# Minibinder interface with a halobacterial nucleotidyltransferase domain

The starting design is a 94-residue minibinder with no reliably defined position on its target, a nucleotidyltransferase domain-containing protein from Halobacteria. All structures and binding outcomes here are computed predictions, and none comes from an assay.

Target sequence: MRDNARVSDGDLAVDIDLEGFRSVFDDADVCYAVLFGSFVTGSGSPTSDLDVCVRFVDECSRRERFRQRNRIDSALQSYTAPFVDVSDFEALPDTVAQNALQDGFLVYGDPATKAADERQLAQQTNESSEQRERRRREFIDRLAEGNV

Starting binder sequence: MIEIYKGYTHKLAAKLSKSGKVAKAVATVLNKDGDIWLLIKAKVIFDGEKIKVKEVIPPPDELSPDDAKEFMKKRKKKMGEAVSKISGRIVTIN

Predicted starting complex, target first:
Amino acid sequence: MRDNARVSDGDLAVDIDLEGFRSVFDDADVCYAVLFGSFVTGSGSPTSDLDVCVRFVDECSRRERFRQRNRIDSALQSYTAPFVDVSDFEALPDTVAQNALQDGFLVYGDPATKAADERQLAQQTNESSEQRERRRREFIDRLAEGNV
Amino acid sequence: MIEIYKGYTHKLAAKLSKSGKVAKAVATVLNKDGDIWLLIKAKVIFDGEKIKVKEVIPPPDELSPDDAKEFMKKRKKKMGEAVSKISGRIVTIN
Repeated sequence: MRDNARVSDGDLAVDIDLEGFRSVFDDADVCYAVLFGSFVTGSGSPTSDLDVCVRFVDECSRRERFRQRNRIDSALQSYTAPFVDVSDFEALPDTVAQNALQDGFLVYGDPATKAADERQLAQQTNESSEQRERRRREFIDRLAEGNV
Repeated sequence: MIEIYKGYTHKLAAKLSKSGKVAKAVATVLNKDGDIWLLIKAKVIFDGEKIKVKEVIPPPDELSPDDAKEFMKKRKKKMGEAVSKISGRIVTIN
């Protein structure tokens, strides 16, 4: 169990001022936030970013999410050493968002809401992946026939 | 910066990674309403001398192209100075 959210092994350990992170999220319209990416999965390097995925409340418009993402991104830089990169959950590609929720470390907010989003996204991702593969196959077939 | 940006808040921070191989710098400018008007993030990777810069800047109709270029250059110069100080190396961010 880690109160300071130390994630990794060896040289890839990252110290996060968790109270600072949570204070930043408290000042925003955030349902939950997860740390994800190479530091969390153990595949990172000393030059890797600390990736943060933020889920805003449903009432936030796209414009409001953009502004708050920028504010959070800027504010979080002070609370950890690695470069922090904040992403809006609703703006991420589905597969990236799914991986963030599946593998991520919940640093703020409601686990039940995260789990619900995770379940919904997993269903959507499977459908989207099958559609993409079908379209890719169709495209390749058209190239072979010279119909591009 | 000249009177046009009077009352805007300017912040600059730089940090070095635990290993000393990477540095980051963040420059922000908040408008009078407290919204981020300008954000520049720079990541400096000393092995291979790579610098990545990510910018969120105001629309062109709020800042002339010439003023924007000069403003950004001044902010990046200060960011490079900050990284140089914490790393003990000469770093220029363009």

Each candidate adds mutations to the baseline, the best binder so far, and is compared with it.

## The binder's strands and connecting loop

Lys24→Leu/Thr28→Ile/Lys43→Asn is predicted to weaken binding. It makes strand 3 more hydrophobic and removes positive charge from strands 3 and 4. Neither candidate nor baseline docks convincingly, so contacts cannot explain the difference.

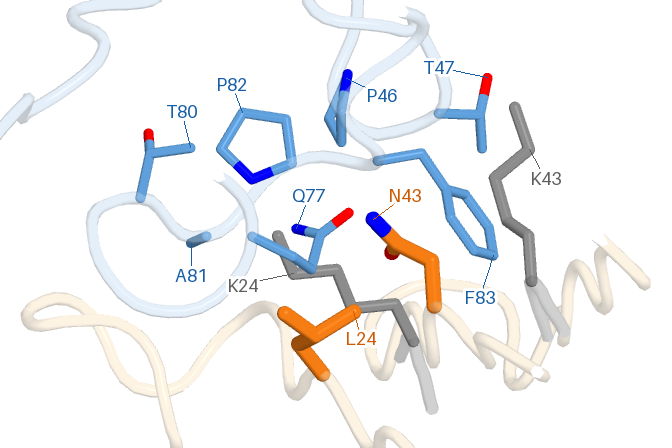
Lys24→Leu/Lys43→Asn, with old side chains in gray, new ones in orange, and target residues including Thr47, Gln77 and Phe83 in blue. Only one of the repeated predictions is pictured each time, with dashes for its possible hydrogen bonds; the text goes by what most predictions agree on, which may be fewer bonds.

Predicted affinity for Thr28→His/Ala42→Met is compromised. Both strand positions receive larger side chains, but the binder still has no clear placement from which to judge their fit.

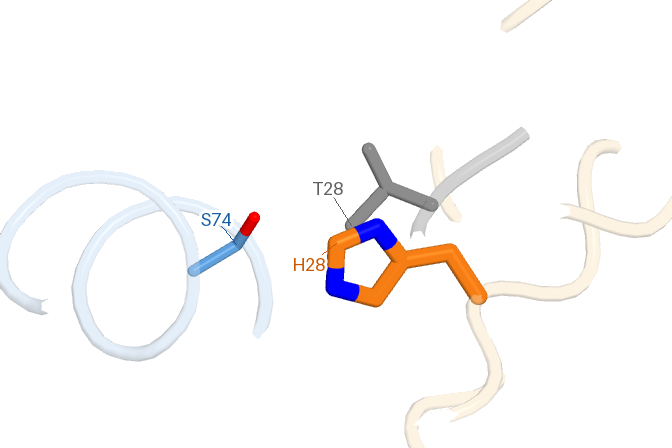
Thr28→His, shown with target Ser74.

The Ala42→Trp/Lys54→Ile candidate may well bind less tightly than the baseline, according to the prediction. It adds a bulky ring to strand 4 and removes a charge from strand 5. Docking remains uncertain, and the starting design stays the baseline.

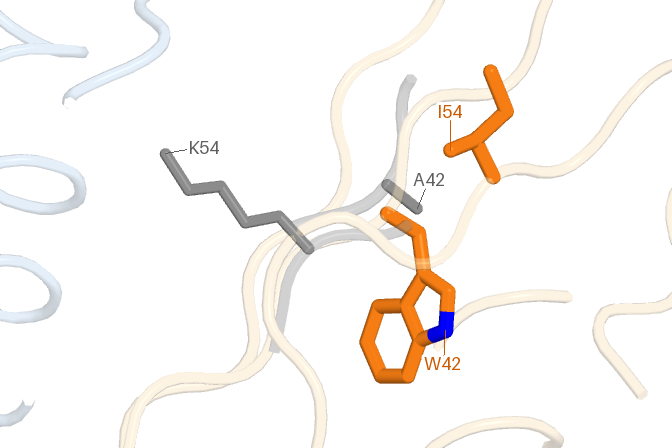
Ala42→Trp/Lys54→Ile, with the old binder laid onto the new pose and no target residue near enough to draw.

For predicted binding, Val26→Trp/Ile36→Thr is highly beneficial. The binder now takes a defined position against a target helix. On strand 3, Trp26 lies against target Ser74, Gln77 and Ser78 and hydrogen bonds to the Ser74 backbone, while Thr36 in the binder's loop touches target Asn70.

Tryptophan offers a broad flat surface and a ring NH donor, both of which valine lacks. That makes it the likelier source of the gain, although the mutations are not tested separately. This candidate becomes the baseline.

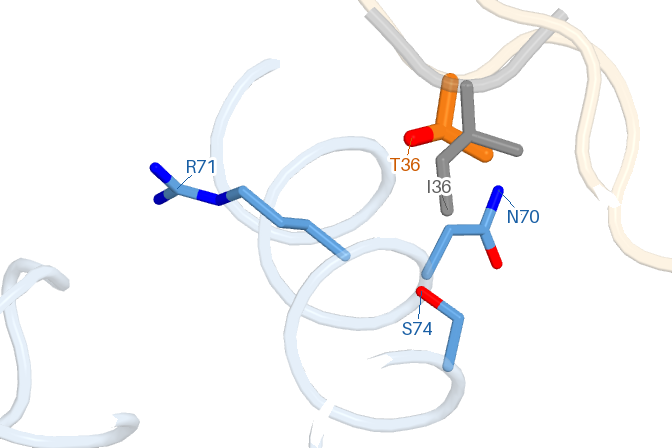
Ile36→Thr, shown with target Asn70, Arg71 and Ser74.

## The sheet facing target Phe83

The Lys15→Phe/Lys24→Gly candidate loses much of its predicted affinity. In the baseline, binder Lys15 rests on target Thr80 and Ala81. Binder Lys24 hydrogen bonds to the backbone of target Gln77, Thr80 and Pro82 and to the Gln77 side chain, and also lies along Ala81 and Phe83.

Lysine's ammonium group suits the carbonyls exposed where a helix ends and turns into a loop. Glycine cannot replace it, which may be why the candidate has no dependable pose.

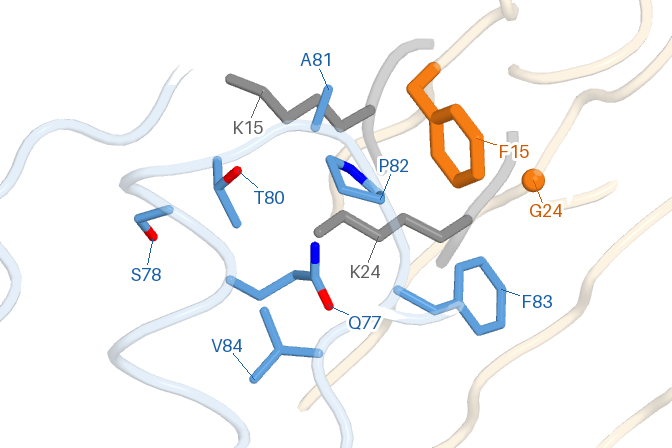
Lys15→Phe/Lys24→Gly, with target residues including Gln77, Thr80, Ala81, Pro82 and Phe83.

Ala42→Met/Lys43→Val/Lys54→Asn is expected to weaken binding greatly. In the baseline, Lys43 forms a salt bridge with target Asp49, hydrogen bonds to the Thr47 backbone and leans on Phe83. Binder Lys54 pairs with target Asp85, while binder Ala42 only grazes Phe83. The candidate no longer docks clearly, plausibly because neutral valine and asparagine cannot replace the charges facing these aspartates.

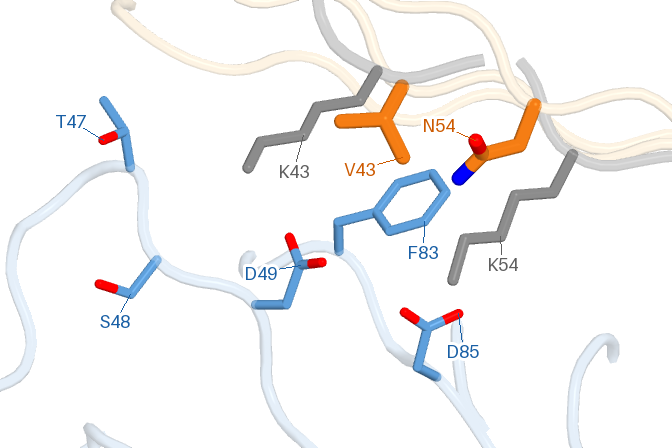
Lys43→Val/Lys54→Asn laid onto the baseline pose, with target Thr47, Asp49, Phe83 and Asp85.

Computed affinity for Leu39→Gln/Lys41→Arg/Ile45→Asn is severely compromised. Along strand 4 of the baseline, Leu39 covers target Asn70, Asp73 and Ser74, and Ile45 meets target Thr47. Between them, Lys41 forms salt bridges with target Asp73 and Asp85, hydrogen bonds to the Val84 backbone and contacts Phe83.

The candidate's placement is unresolved. Polar amides may pack less well than the hydrocarbon side chains they replace, and arginine's wider head may fit poorly despite keeping the charge.

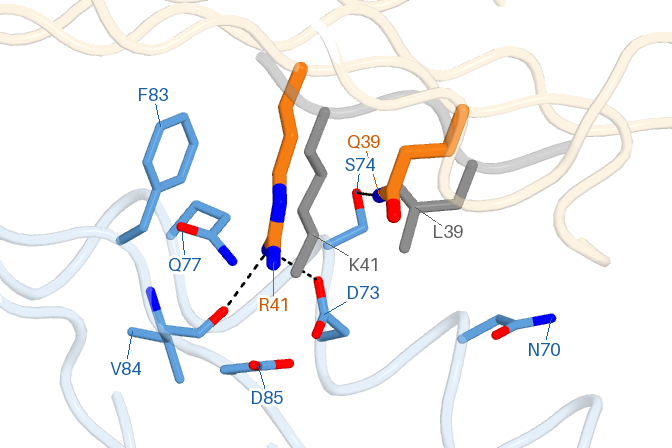
Leu39→Gln/Lys41→Arg, with target Asn70, Asp73, Ser74, Val84 and Asp85.

As modelled, Val22→Gln/Lys24→Gln may well bind far less tightly than the baseline. Where binder Val22 simply touches target Thr47, Gln22 adds hydrogen bonds to it and reaches Phe83. Binder Gln24 keeps the bond to the target's Gln77 side chain and the contact with Phe83, but loses lysine's backbone hydrogen bonds.

Elsewhere, binder Lys15 trades its packing for hydrogen bonds to target Gln77 and Thr80, and binder Lys18 loses a salt bridge with target Asp15. The new polar contacts apparently do not make up for the lost charged ones.

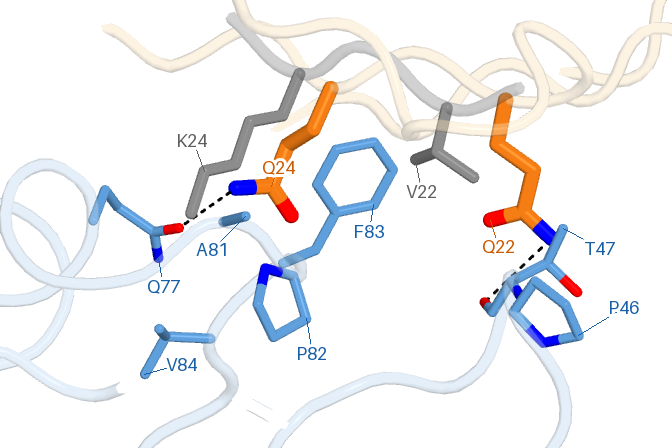
Val22→Gln/Lys24→Gln, with target Thr47, Gln77, Pro82 and Phe83.

For predicted binding, Val22→Trp/Lys24→His/Lys43→Tyr is strongly detrimental. Rings replace the valine beside target Thr47 and the lysines that reach the target backbone and Asp49, and no clear pose survives. Aromatic groups might seem good neighbours for target Phe83, but they lack lysine's flexibility and dependable charge, and may crowd the site.

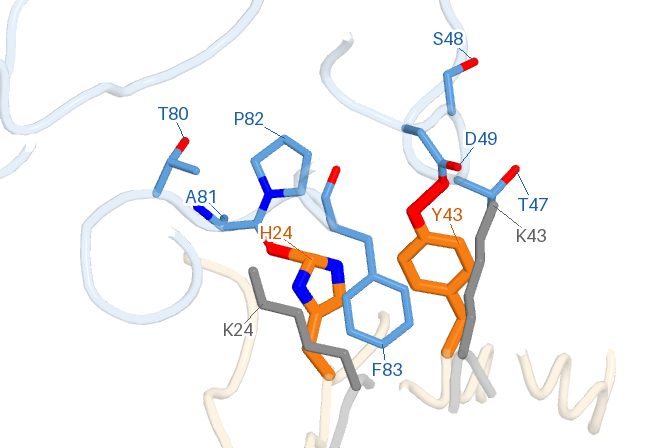
Lys24→His/Lys43→Tyr, with target Thr47, Asp49, Pro82 and Phe83.

The Ala42→Met/Lys43→Ser candidate loses a great deal of computed affinity. Serine is uncharged and probably too short to reproduce lysine's contacts with target Thr47, Asp49 and Phe83. The binder loses its defined position even with its Lys54 intact, though the added bulk of Met42 could also be responsible.

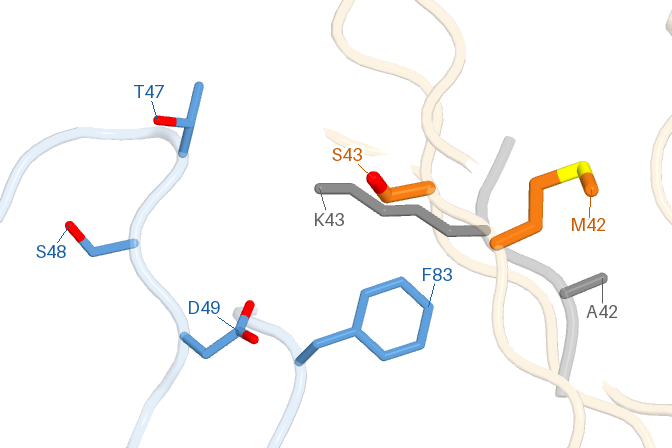
Ala42→Met/Lys43→Ser, with target Thr47, Ser48, Asp49 and Phe83.

Lys24→Arg/Lys41→Leu is predicted to weaken binding sharply. Leucine cannot form the salt bridges to target Asp73 and Asp85, and arginine's flat guanidinium may not match the backbone around target Thr80 and Pro82 as lysine's compact tip does. The candidate has no trustworthy pose, and either mutation could be the cause.

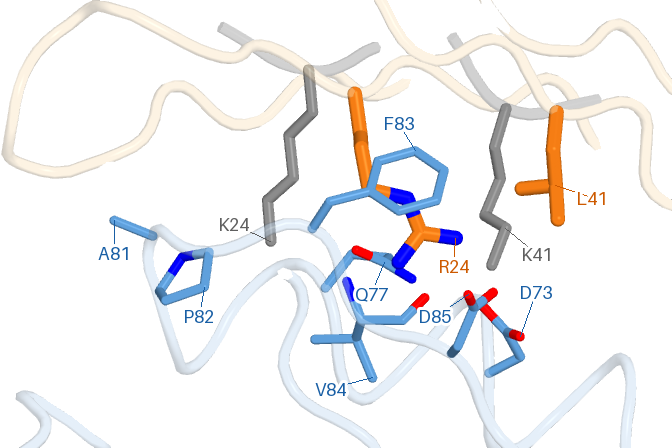
Lys24→Arg/Lys41→Leu laid onto the baseline pose, with target Asp73, Gln77, Pro82 and Asp85.

Modelled affinity for Ser19→Asp/Lys41→Ala is heavily compromised. Binder position 19 makes no lasting target contact with either side chain. Ala41 still touches target Phe83 but gives up the salt bridges and the bond to the Val84 backbone.

Nearby, binder Trp26 loses its hydrogen bond to target Ser74, and binder Lys24 its contact with target Ala81. This suggests that Lys41 helps seat the neighbouring strand. The baseline remains the Val26→Trp/Ile36→Thr design.

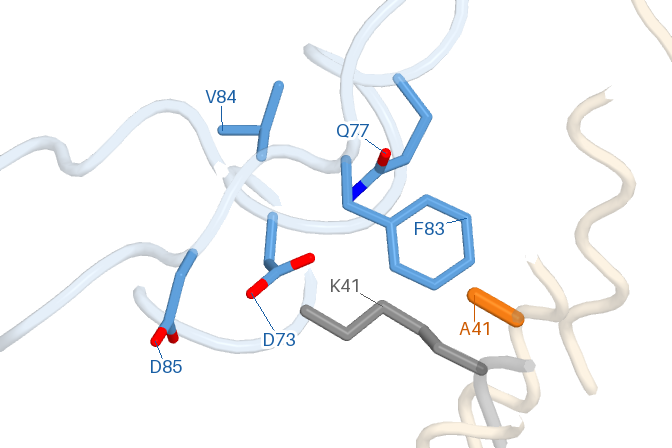
Lys41→Ala, with target Asp73, Phe83, Val84 and Asp85.

## The target helix from Arg63 to Ser74

The Asp35→Ile/Pro58→Ser/Pro60→Asp candidate may well bind more tightly than the baseline, by prediction. Binder position 35 exchanges a salt bridge with target Arg67 for packing against it. Neither proline has a steady target contact, whereas Ser58 brushes target Phe66 and Asp60 forms a salt bridge with target Arg63.

Binder Pro59 and Lys52 also pick up target Phe66 and Phe83 respectively, while binder Leu39 loses touch with Ser74. Extending the interface along the helix plausibly outweighs the losses. All three mutations enter the baseline.

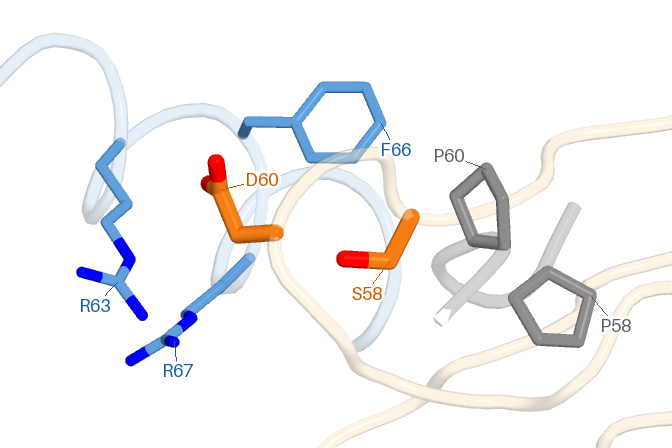
Pro58→Ser/Pro60→Asp with target Arg63, Phe66 and Arg67, the old binder laid onto the new pose.

For computed binding, Thr28→Asp/Thr36→Ile is beneficial. Binder Thr28 only skims target Ser74, whereas Asp28 hydrogen bonds to it, a carboxylate being a good acceptor for a hydroxyl. Ile36 restores the starting residue, keeps the contact with target Asn70 and adds Arg71, probably through its larger nonpolar surface.

Elsewhere, binder Lys54 takes over from Lys52 in pairing with target Asp49, and binder Val56 replaces both against target Phe83. Either mutation may supply the gain, and both are carried forward.

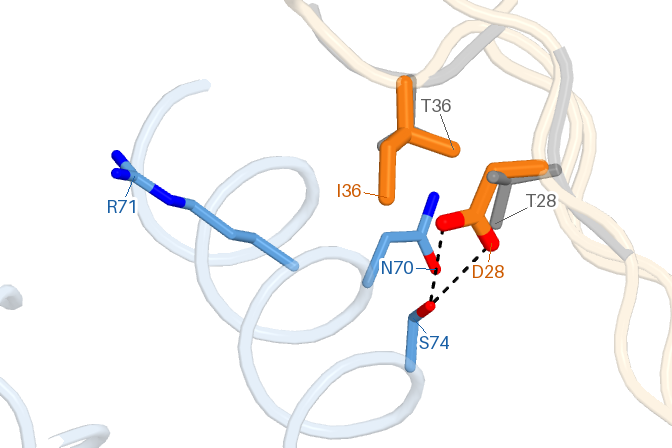
Thr28→Asp/Thr36→Ile, with target Asn70, Arg71 and Ser74.

## The edges of the contact surface

The Lys15→Leu/Val22→Gln/Asp66→Glu candidate suffers a large loss of predicted affinity. In this baseline, Lys15 hydrogen bonds to the backbone of target Ser78, Val22 sits against target Thr47, and Asp66 in the binder's helix has no steady target partner. Docking becomes uncertain. Leucine's inability to donate that hydrogen bond is one possible reason, and Gln22, seen earlier in another much weaker prediction, is a second.

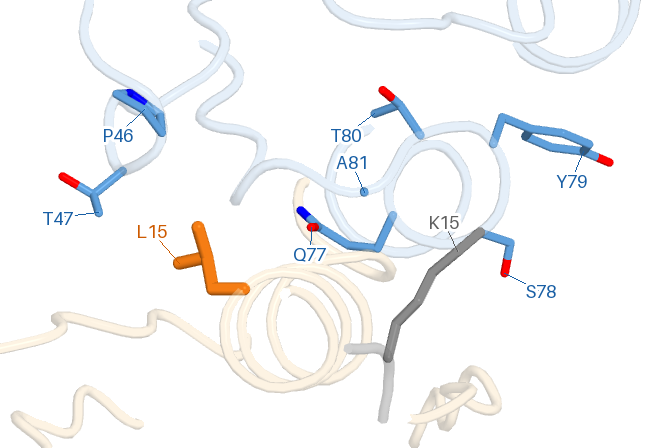
Lys15→Leu laid onto the baseline pose, with target Gln77, Ser78, Tyr79 and Thr80.

Expected affinity for Asp28→Ser/Ile35→Met is compromised. Met35 contacts target Arg67 as isoleucine does, but the shorter Ser28 hardly reaches target Ser74 and loses the hydrogen bond. Among other shifts, binder Ser58 loses its bond to target Asn70. These losses offer a likely explanation, though methionine may contribute, and the baseline stands.

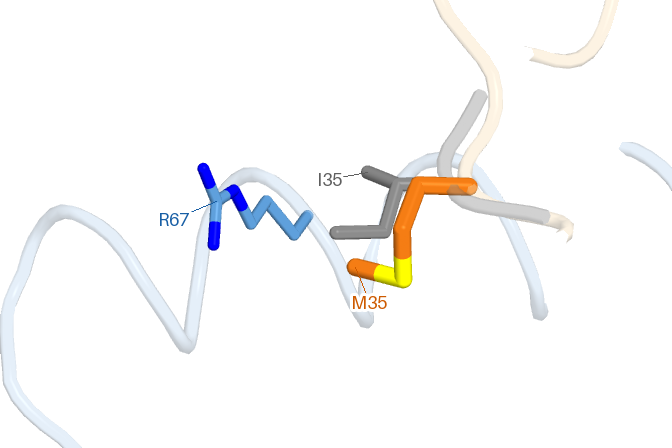
Ile35→Met, shown with target Arg67.

Lys43→Arg/Ile45→Leu is predicted to weaken binding. Arg43 keeps lysine's contacts with target Thr47, Asp49 and Phe83, and Leu45 still meets Thr47, so the local contacts do not explain the result.

Farther away, the binder gains some contacts but loses the hydrogen bonds from its Lys15 and Ser58, along with Val56's packing on target Phe83. The new side-chain shapes may shift how the sheet sits. Neither mutation is kept.

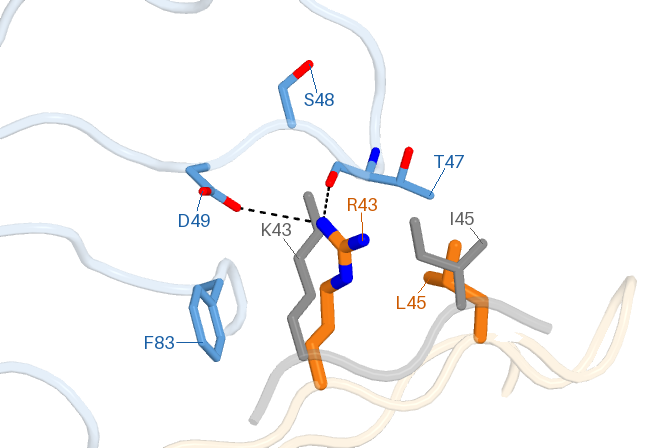
Lys43→Arg/Ile45→Leu, with target Thr47, Ser48, Asp49 and Phe83.

## The whole interface

The best design overall is the start with Val26→Trp/Thr28→Asp/Asp35→Ile/Pro58→Ser/Pro60→Asp. It has a confidently modelled interface and is predicted to bind far better than the starting design.

Final binder sequence: MIEIYKGYTHKLAAKLSKSGKVAKAWADVLNKDGIIWLLIKAKVIFDGEKIKVKEVISPDDELSPDDAKEFMKKRKKKMGEAVSKISGRIVTIN

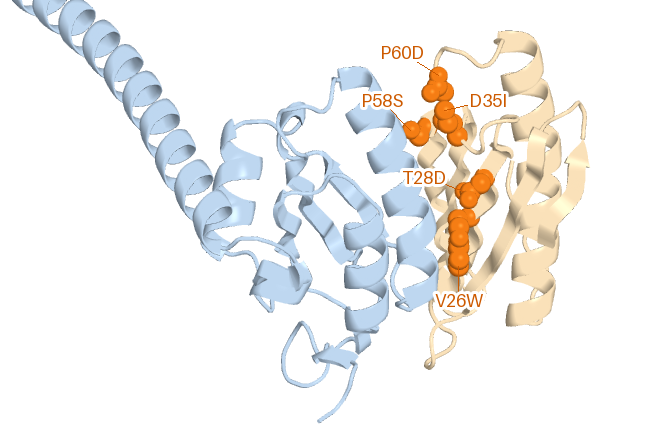
The final complex, with the target pale blue, the binder pale orange and side chains that differ from the start as orange spheres.

The predictions favor a binder sheet that presents lysines around target Phe83. Binder Lys24 reaches the backbone at the end of the target helix, with Lys15 alongside. Binder Lys41 and Lys43 combine backbone hydrogen bonds with salt bridges to target Asp73 and Asp49 respectively.

Along the helix, they favor tryptophan at binder position 26 and aspartate at 28 around target Ser74, with aliphatic side chains at binder positions 35, 36 and 39. The binder's acidic loop complements the target's arginines: in the final model, Asp60 pairs with Arg67, and Asp61 and Glu62 with Arg63. At the other edge, binder Val22 and Ile45 give target Thr47 compact hydrophobic partners.

The predictions disfavor replacing the interface lysines, even with arginine, enlarging binder Ala42, and putting polar or bulky residues against target Thr47. Each of these changes is seen only alongside others, so the overall pattern is firmer than the verdict on any one position.